Mutating a minibinder against a bacterial S4 domain

The starting design is a helical minibinder of 92 residues, set against a bacterial RNA-binding S4 domain-containing protein. All structures and binding outcomes here come from computation, not measurement.

Target: MRLDVFLKASGVIKRRSLANELCDRGLVSVNGAKGKAGRVLKEGDIVDVKVGMYKYKLEVLSLPERKVNRLTEENFRILEKSVEKVDG

Starting binder: QSAADVLDEAVDQLSDEEQDQVYNALKAEVEKAKADPKLREQLIKKAAKYDGGENLIDGILDLMAETKGGLVSFAEKNGLPQIVIDAFKSLQ

Computed backbone of the complex, before any changes:
């Protein structure tokens, strides 16, 4: 499963186009390295993503081989979720 | 249906290399619009509706969709896969 597809299917990023742009901007990393949008993820990969005010750290568990609209807790786990800035 | 939604459905049917081709062409179009003062202003206005202005790809898709045949012309000029061209034609 491509990184940009994973980010959308996980529900962390609403739009695939945004996931693709975040990867291009260096706001997504896989195992500590800049995550290319087309990178095929593997079980055990750690994905860090910055979007809006939030930072997520995700662990890839099992990924379906077929297209799915939505991943579940069997497919990935949110290890960390934090807020980088508070608006007020 | 938005151009972004139609594109998402079409792109899901493509190989990984073809998906990169599509998004790379869109990002190149974003950069081209940013270099033209009139298009840049229009792109920023459109993008404001998408992810707080962060989603320039959805912004450029929306902008091209305002011109009759704009999405199709873009796809044909960039040699994008036929499924993408056909998807854009369905929006008319």
């Amino acid at each position: 499963m491509r990184l940009d597809v994973f980010l959308k299917a996980s529900g962390v990023i609403k739009r695939r186009s945004l996931a693709n742009e975040l990867c291009d901007r260096g706001l997504v990393s896989v195992n500590g390295a800049k995550g290319k949008a087309g990178r095929v993820l593997k079980e055990g990969d750690i994905v860090d993503v910055k979007v809006g005010m939030y930072k997520y750290k995700l662990e890839v568990l099992s990924l379906p081989e077929r297209k799915v609209n939505r991943l579940t807790e069997e497919n990935f786990r949110i290890l960390e979720k934090s807020v980088e800035k508070v608006d007020g | 249906q938005s151009a972004a939604d139609v594109l998402d459905e079409a792109v899901d049917q493509l190989s990984d290399e073809e998906q990169d081709q599509v998004y790379n062409a869109l990002k190149a179009e974003v950069e081209k619009a940013k270099a033209d003062p009139k298009l840049r202003e229009q792109l920023i206005k459109k993008a404001a509706k998408y992810d707080g202005g962060e989603n320039l790809i959805d912004g450029i898709l929306d902008l091209m969709a305002e011109t009759k045949g704009g999405l199709v012309s873009f796809a044909e000029k960039n040699g994008l896969p036929q499924i993408v061209i056909d998807a854009f034609k369905s929006l008319q």

On binder helix 1, Asp5, Asp8 and Asp12 form salt bridges with the target's basic patch of Arg15, Arg16 and Lys67. On helix 2, Asp16, Gln19 and Asp20 meet target Arg2, Tyr23 lies against target Arg16, Ser17 and Asn20, and Lys27 pairs with target Asp24. The binder's loop from Asp51 to Asn55 and the start of helix 4 cover target Ser17, Leu18 and Glu21. Each step mutates the current lead, initially this design.

Step 1. With Gln19→Arg/Leu56→Ile in place, predicted binding falls. In helix 2, Gln19 hydrogen-bonds to target Arg2 and Arg16, whereas arginine loses those bonds and brings positive charge near Arg16. Ile56 keeps the backbone bond to target Glu21. Repulsion is a plausible cause, though neither mutation is tested alone. The lead stays.

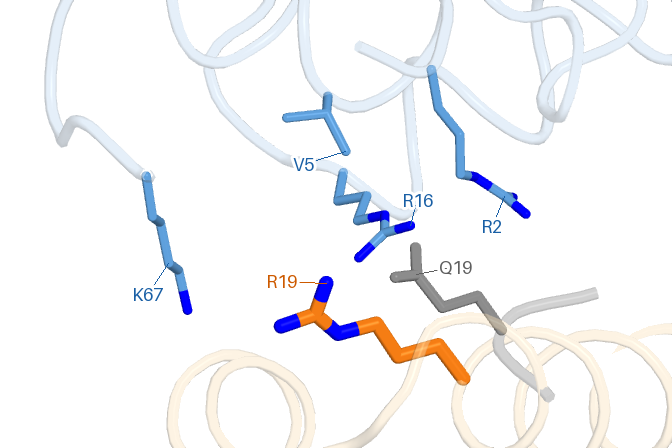
Gln19→Arg near target Arg2, Arg16 and Lys67, with the old side chain gray, the new one orange and target residues blue. In every panel, a dashed line is a polar contact in that particular model; the description keeps to bonds found in a majority of the models.

Step 2. For the Ile57→Ser/Asp58→Ala variant, modelled binding improves. On helix 4, serine trades isoleucine's packing for an added hydrogen bond to target Glu21. Alanine gives up aspartate's bonds to target Arg15 and Ser17, while binder Asp51 picks up a salt bridge to Arg15. The credit cannot be divided, and both mutations enter the current lead.

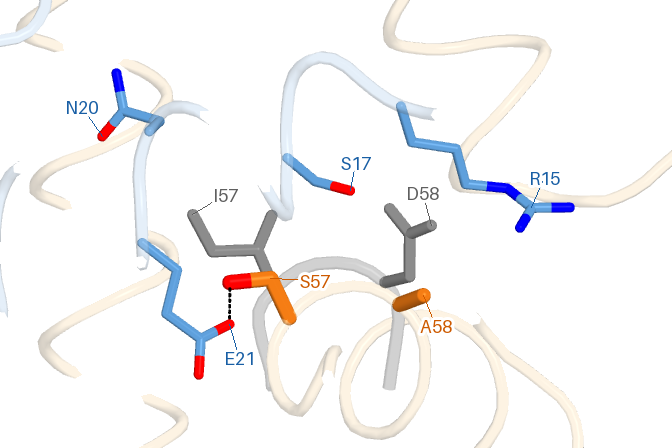
Ile57→Ser/Asp58→Ala with target Arg15, Ser17, Asn20 and Glu21.

Step 3. Against the current lead, Asp51→His is predicted to lose on binding. Histidine still rests on target Leu18, but the loop's salt bridge to target Arg15 disappears. A mostly neutral ring seems a poor substitute for an acid beside this arginine, and Asp51 stays.

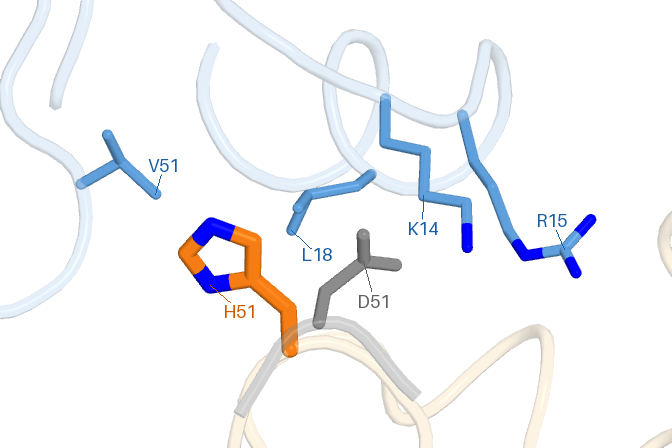
Asp51→His with target Lys14, Arg15, Leu18 and Val51.

Step 4. The computed effect of Asp16→Leu/Tyr23→Asp on binding is strongly negative. Leu16 touches target Arg2 but loses aspartate's polar bonds to it. Asp23 gains salt bridges to target Arg2 and Arg16, yet gives up the ring's broad packing and sits near target Asp4, a like charge. The new ion pairs apparently cannot cover the combined losses, and both mutations are dropped.

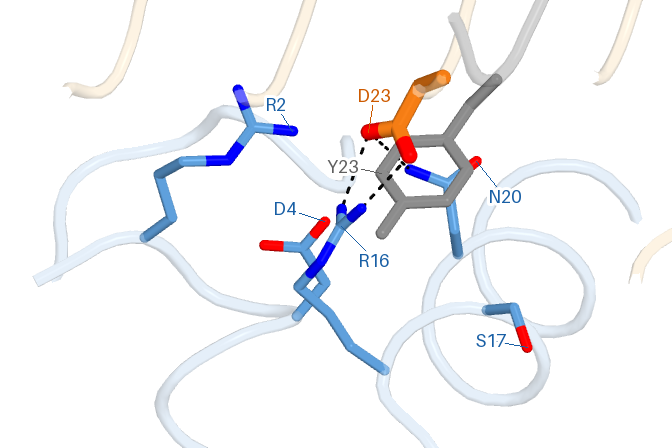
Tyr23→Asp with target Arg2, Asp4, Arg16, Ser17 and Asn20.

Step 5. With Lys27→Glu, expected binding falls. This helix 2 lysine forms a salt bridge with target Asp24, and glutamate puts a negative charge there instead. Turning attraction into repulsion probably explains the loss, and the lead is unchanged.

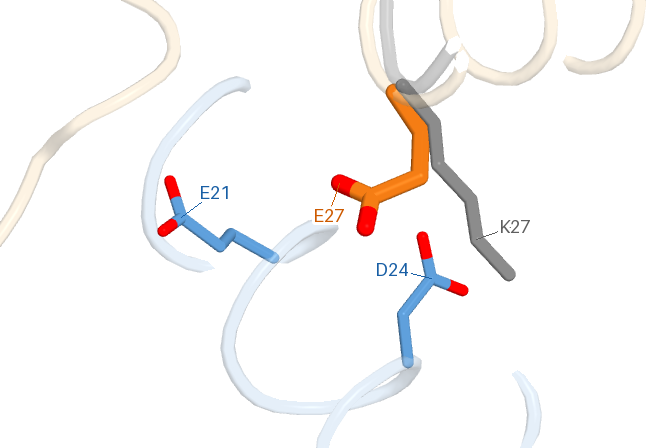
Lys27→Glu with target Glu21 and Asp24.

Step 6. For the Lys27→His variant, predicted binding improves. The salt bridge to target Asp24 goes, but histidine hydrogen-bonds to target Asn20 and packs against Glu21 and Asp24. A compact polar ring seems to fit this helix face better than a flexible cation does. His27 joins the current lead.

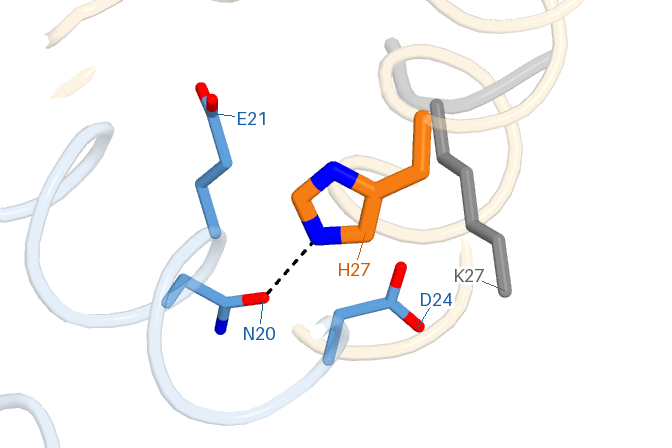
Lys27→His with target Asn20, Glu21 and Asp24.

Step 7. Against the current lead, Tyr23→His loses heavily on modelled binding. Tyrosine spans target Arg16, Ser17 and Asn20, while histidine reaches only Asn20, albeit with a hydrogen bond. As in step 4, a smaller polar residue does not replace the large ring, which suggests that coverage matters here. Tyr23 is kept.

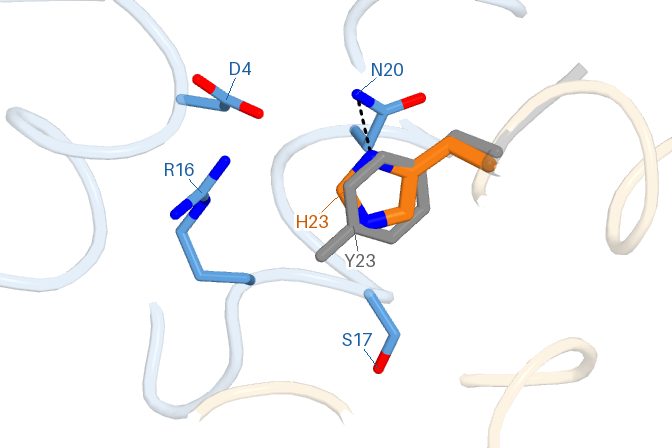
Tyr23→His with target Asp4, Arg16, Ser17 and Asn20.

Step 8. The predicted effect of Asn55→Asp on binding is negative. This loop residue keeps its hydrogen bond to target Ser17 and its contact with Leu18, and adds a salt bridge to Arg15. However, its charge lies near target Glu21, and binder Asp5 loses its own bridge to Arg15. These costs may outweigh the gain, and Asn55 stays.

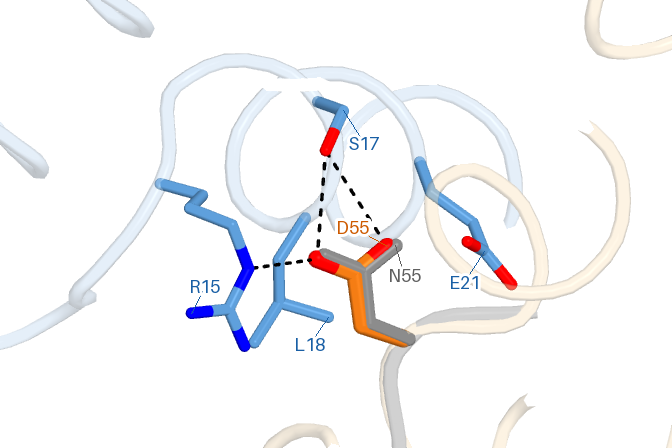
Asn55→Asp with target Arg15, Ser17, Leu18 and Glu21.

Step 9. With Asn55→Tyr in place, computed binding falls sharply. Tyrosine still bonds to target Ser17 and packs more widely, across Arg15, Ser17 and Leu18. Elsewhere, binder Asp51 loses its bridge to Arg15, and contacts with target Arg2 weaken. The bulk may disturb neighbouring interactions, so that this position suits a small neutral residue. The lead stands.

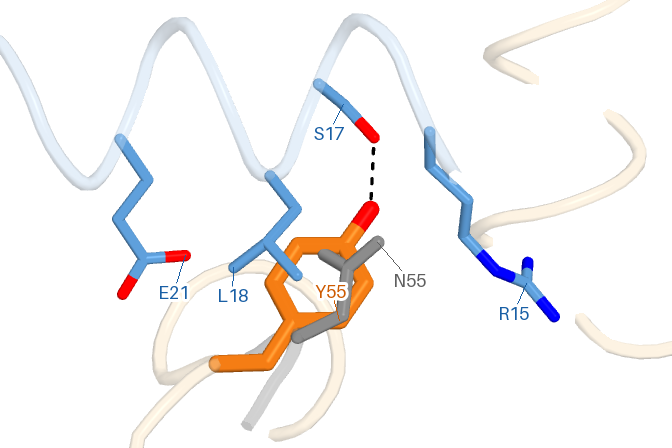
Asn55→Tyr with target Arg15, Ser17, Leu18 and Glu21.

Step 10. For the Asp8→Asn variant, binding is expected to deteriorate. On helix 1, the amide preserves packing on target Arg16 but loses the salt bridge to target Lys8. The two side chains are nearly the same shape, so charge is the likely difference. Asp8 remains.

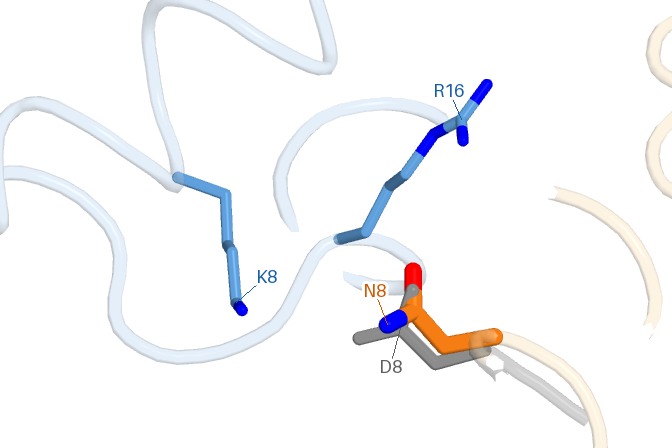
Asp8→Asn with target Lys8 and Arg16.

Step 11. Against the current lead, His27→Asp/Leu56→Ile is predicted to lose by a wide margin. Aspartate forfeits histidine's packing and its bond to target Asn20, and brings like charge near target Asp24. Ile56 keeps its backbone bond to target Glu21 and adds packing. The echo of step 5 points toward the acid, though Ile56 may contribute. Neither is kept.

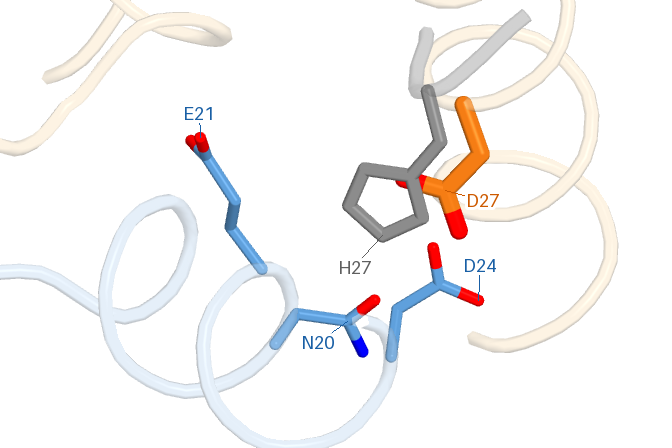
His27→Asp with target Asn20, Glu21 and Asp24.

Step 12. The modelled effect of Asp51→Glu on binding is positive. Glutamate retains the salt bridge to target Arg15 and the contact with Leu18, while adding a hydrogen bond to the Arg15 backbone and packing on Lys14 and Arg15. The extra methylene seems to let the same charge settle more closely against the target loop. Glu51 enters the current lead.

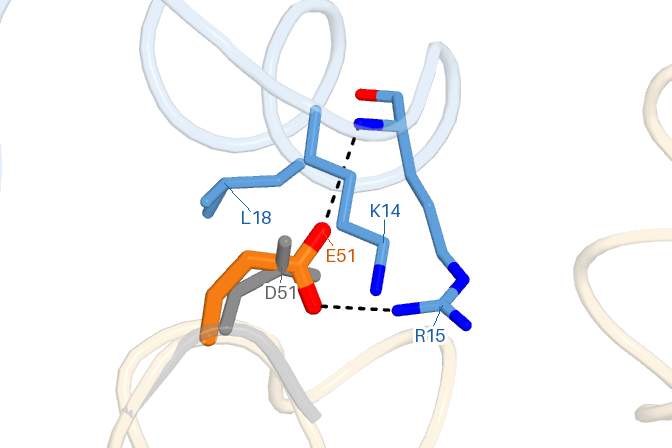
Asp51→Glu with target Lys14, Arg15 and Leu18.

Step 13. With Glu51→Leu, predicted binding drops steeply. Leucine can make neither the salt bridge nor the hydrogen bond to target Arg15, and only grazes target Leu18 and Val51. Binder Asp8 also loses its bridge to target Lys8. Together with step 3, this suggests that the site prefers an acid, and Glu51 stays.

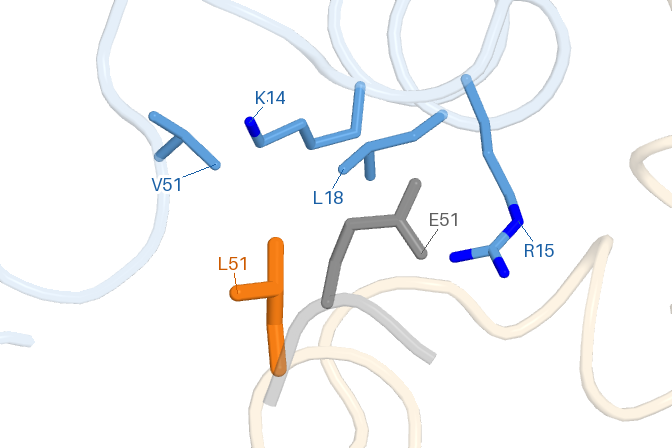
Glu51→Leu with target Lys14, Arg15, Leu18 and Val51.

Step 14. For the Glu54→Arg/Ala58→Gln variant, computed binding deteriorates greatly. In the loop, Glu54 lies against target Leu18, Val51 and Gly52, but arginine keeps only Gly52. Position 58 stays marginal, brushing target Arg15 instead of Ser17. Lost loop packing may be responsible, although the pair is not separated. The lead is unchanged.

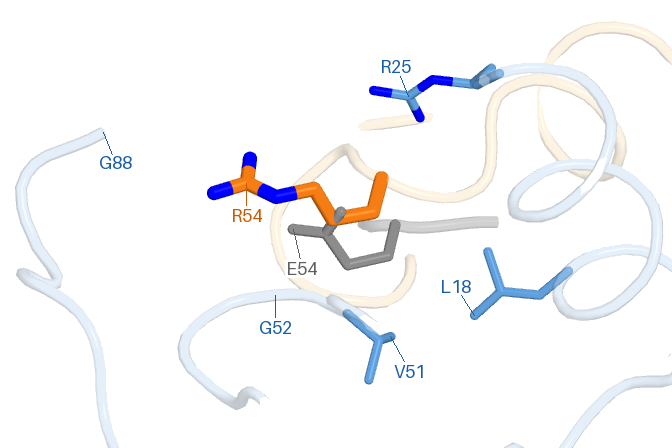
Glu54→Arg with target Leu18, Arg25, Val51 and Gly52.

Step 15. Against the current lead, Ser2→Ala roughly ties on predicted binding. Near the binder's N-terminus, either side chain only skims target Arg15, so the hydroxyl probably has little to offer. Ser2 is retained.

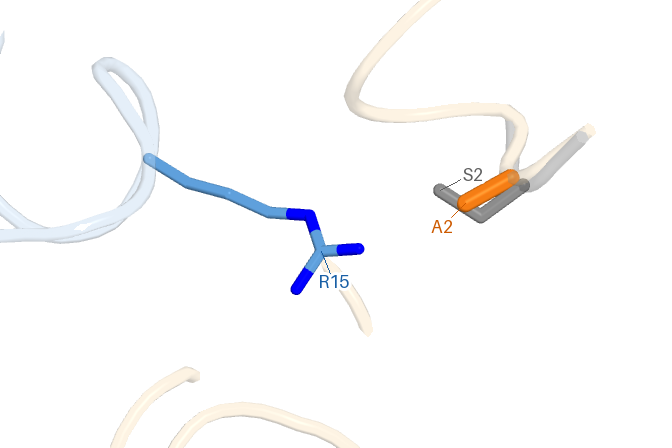
Ser2→Ala with target Arg15.

Step 16. The expected effect of His27→Tyr/Glu54→Arg on binding is strongly negative. Tyrosine makes only a glancing contact with target Asn20, losing histidine's hydrogen bond and its packing on Glu21 and Asp24. Arg54 again leaves target Leu18 and Val51. Its presence in step 14 makes it suspect, but both positions lose contacts here. Neither mutation is carried forward.

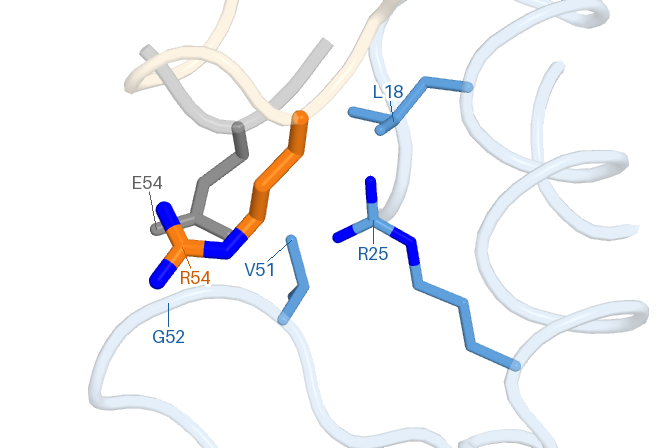
Glu54→Arg with target Leu18, Arg25, Val51 and Gly52.

Step 17. With Gln19→Trp/Glu51→Leu in place, modelled binding stays about level. Tryptophan exchanges glutamine's contact with target Arg2 and hydrogen bond to Arg16 for packing on Arg16 and Ser17. Leu51 again loses the bonds to target Arg15, which binder Asp8 now engages. Since Leu51 alone is very costly in step 13, Trp19 appears to compensate, perhaps through its broad ring. The lead stays as it is.

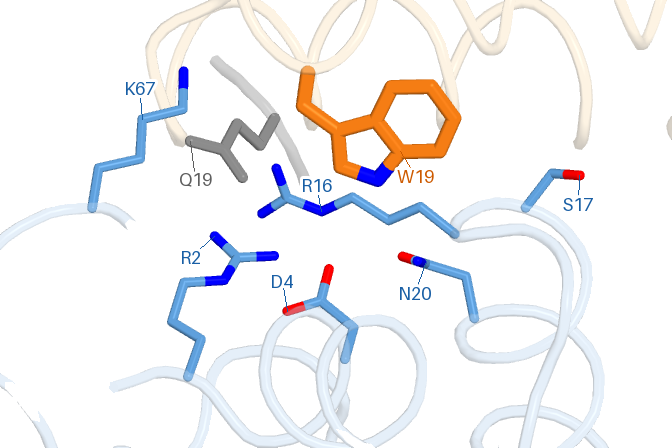
Gln19→Trp with target Arg2, Arg16, Ser17 and Asn20.

The best design overall is the lead from step 12, carrying Lys27→His/Asp51→Glu/Ile57→Ser/Asp58→Ala. It is predicted to bind far better than the start, with a confidently modelled interface.

Final binder: QSAADVLDEAVDQLSDEEQDQVYNALHAEVEKAKADPKLREQLIKKAAKYEGGENLSAGILDLMAETKGGLVSFAEKNGLPQIVIDAFKSLQ

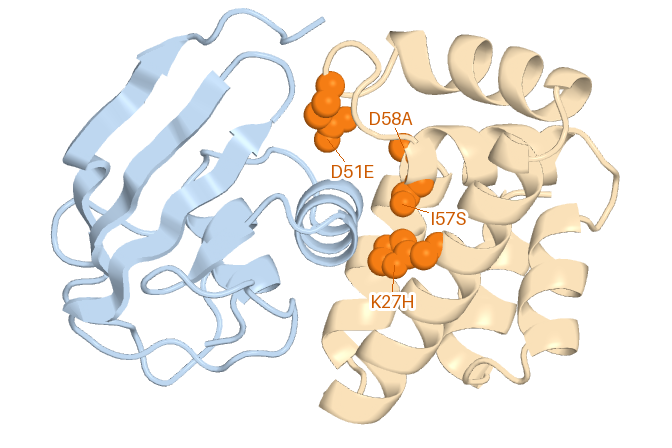
The whole final complex, with the target pale blue, the binder pale orange and side chains that differ from the start as orange spheres.

For this target, the predictions favor acids facing the basic patch, especially Asp8 toward target Lys8 and the longer Glu51 toward target Arg15. Binder Asp5, Asp12, Asp16 and Asp20 complete that network, though none is tested alone. Along the target helix, they favor a large aromatic at binder position 23, histidine at 27 and a small neutral hydrogen-bonding residue at 55. Ser57 with Ala58 is favored as a pair, and Glu54 supplies packing around target Leu18. Tryptophan at 19 looks promising but is untested alongside Glu51, while position 2 seems to matter little.

The predictions disfavor acids at binder positions 27 and 55, which lie near target Asp24 and Glu21, along with shrinking Tyr23, putting a bulky ring at 55 or removing the charge at 8 or 51. Arginine at 19 or 54 is also suspect, although it is seen only alongside other mutations.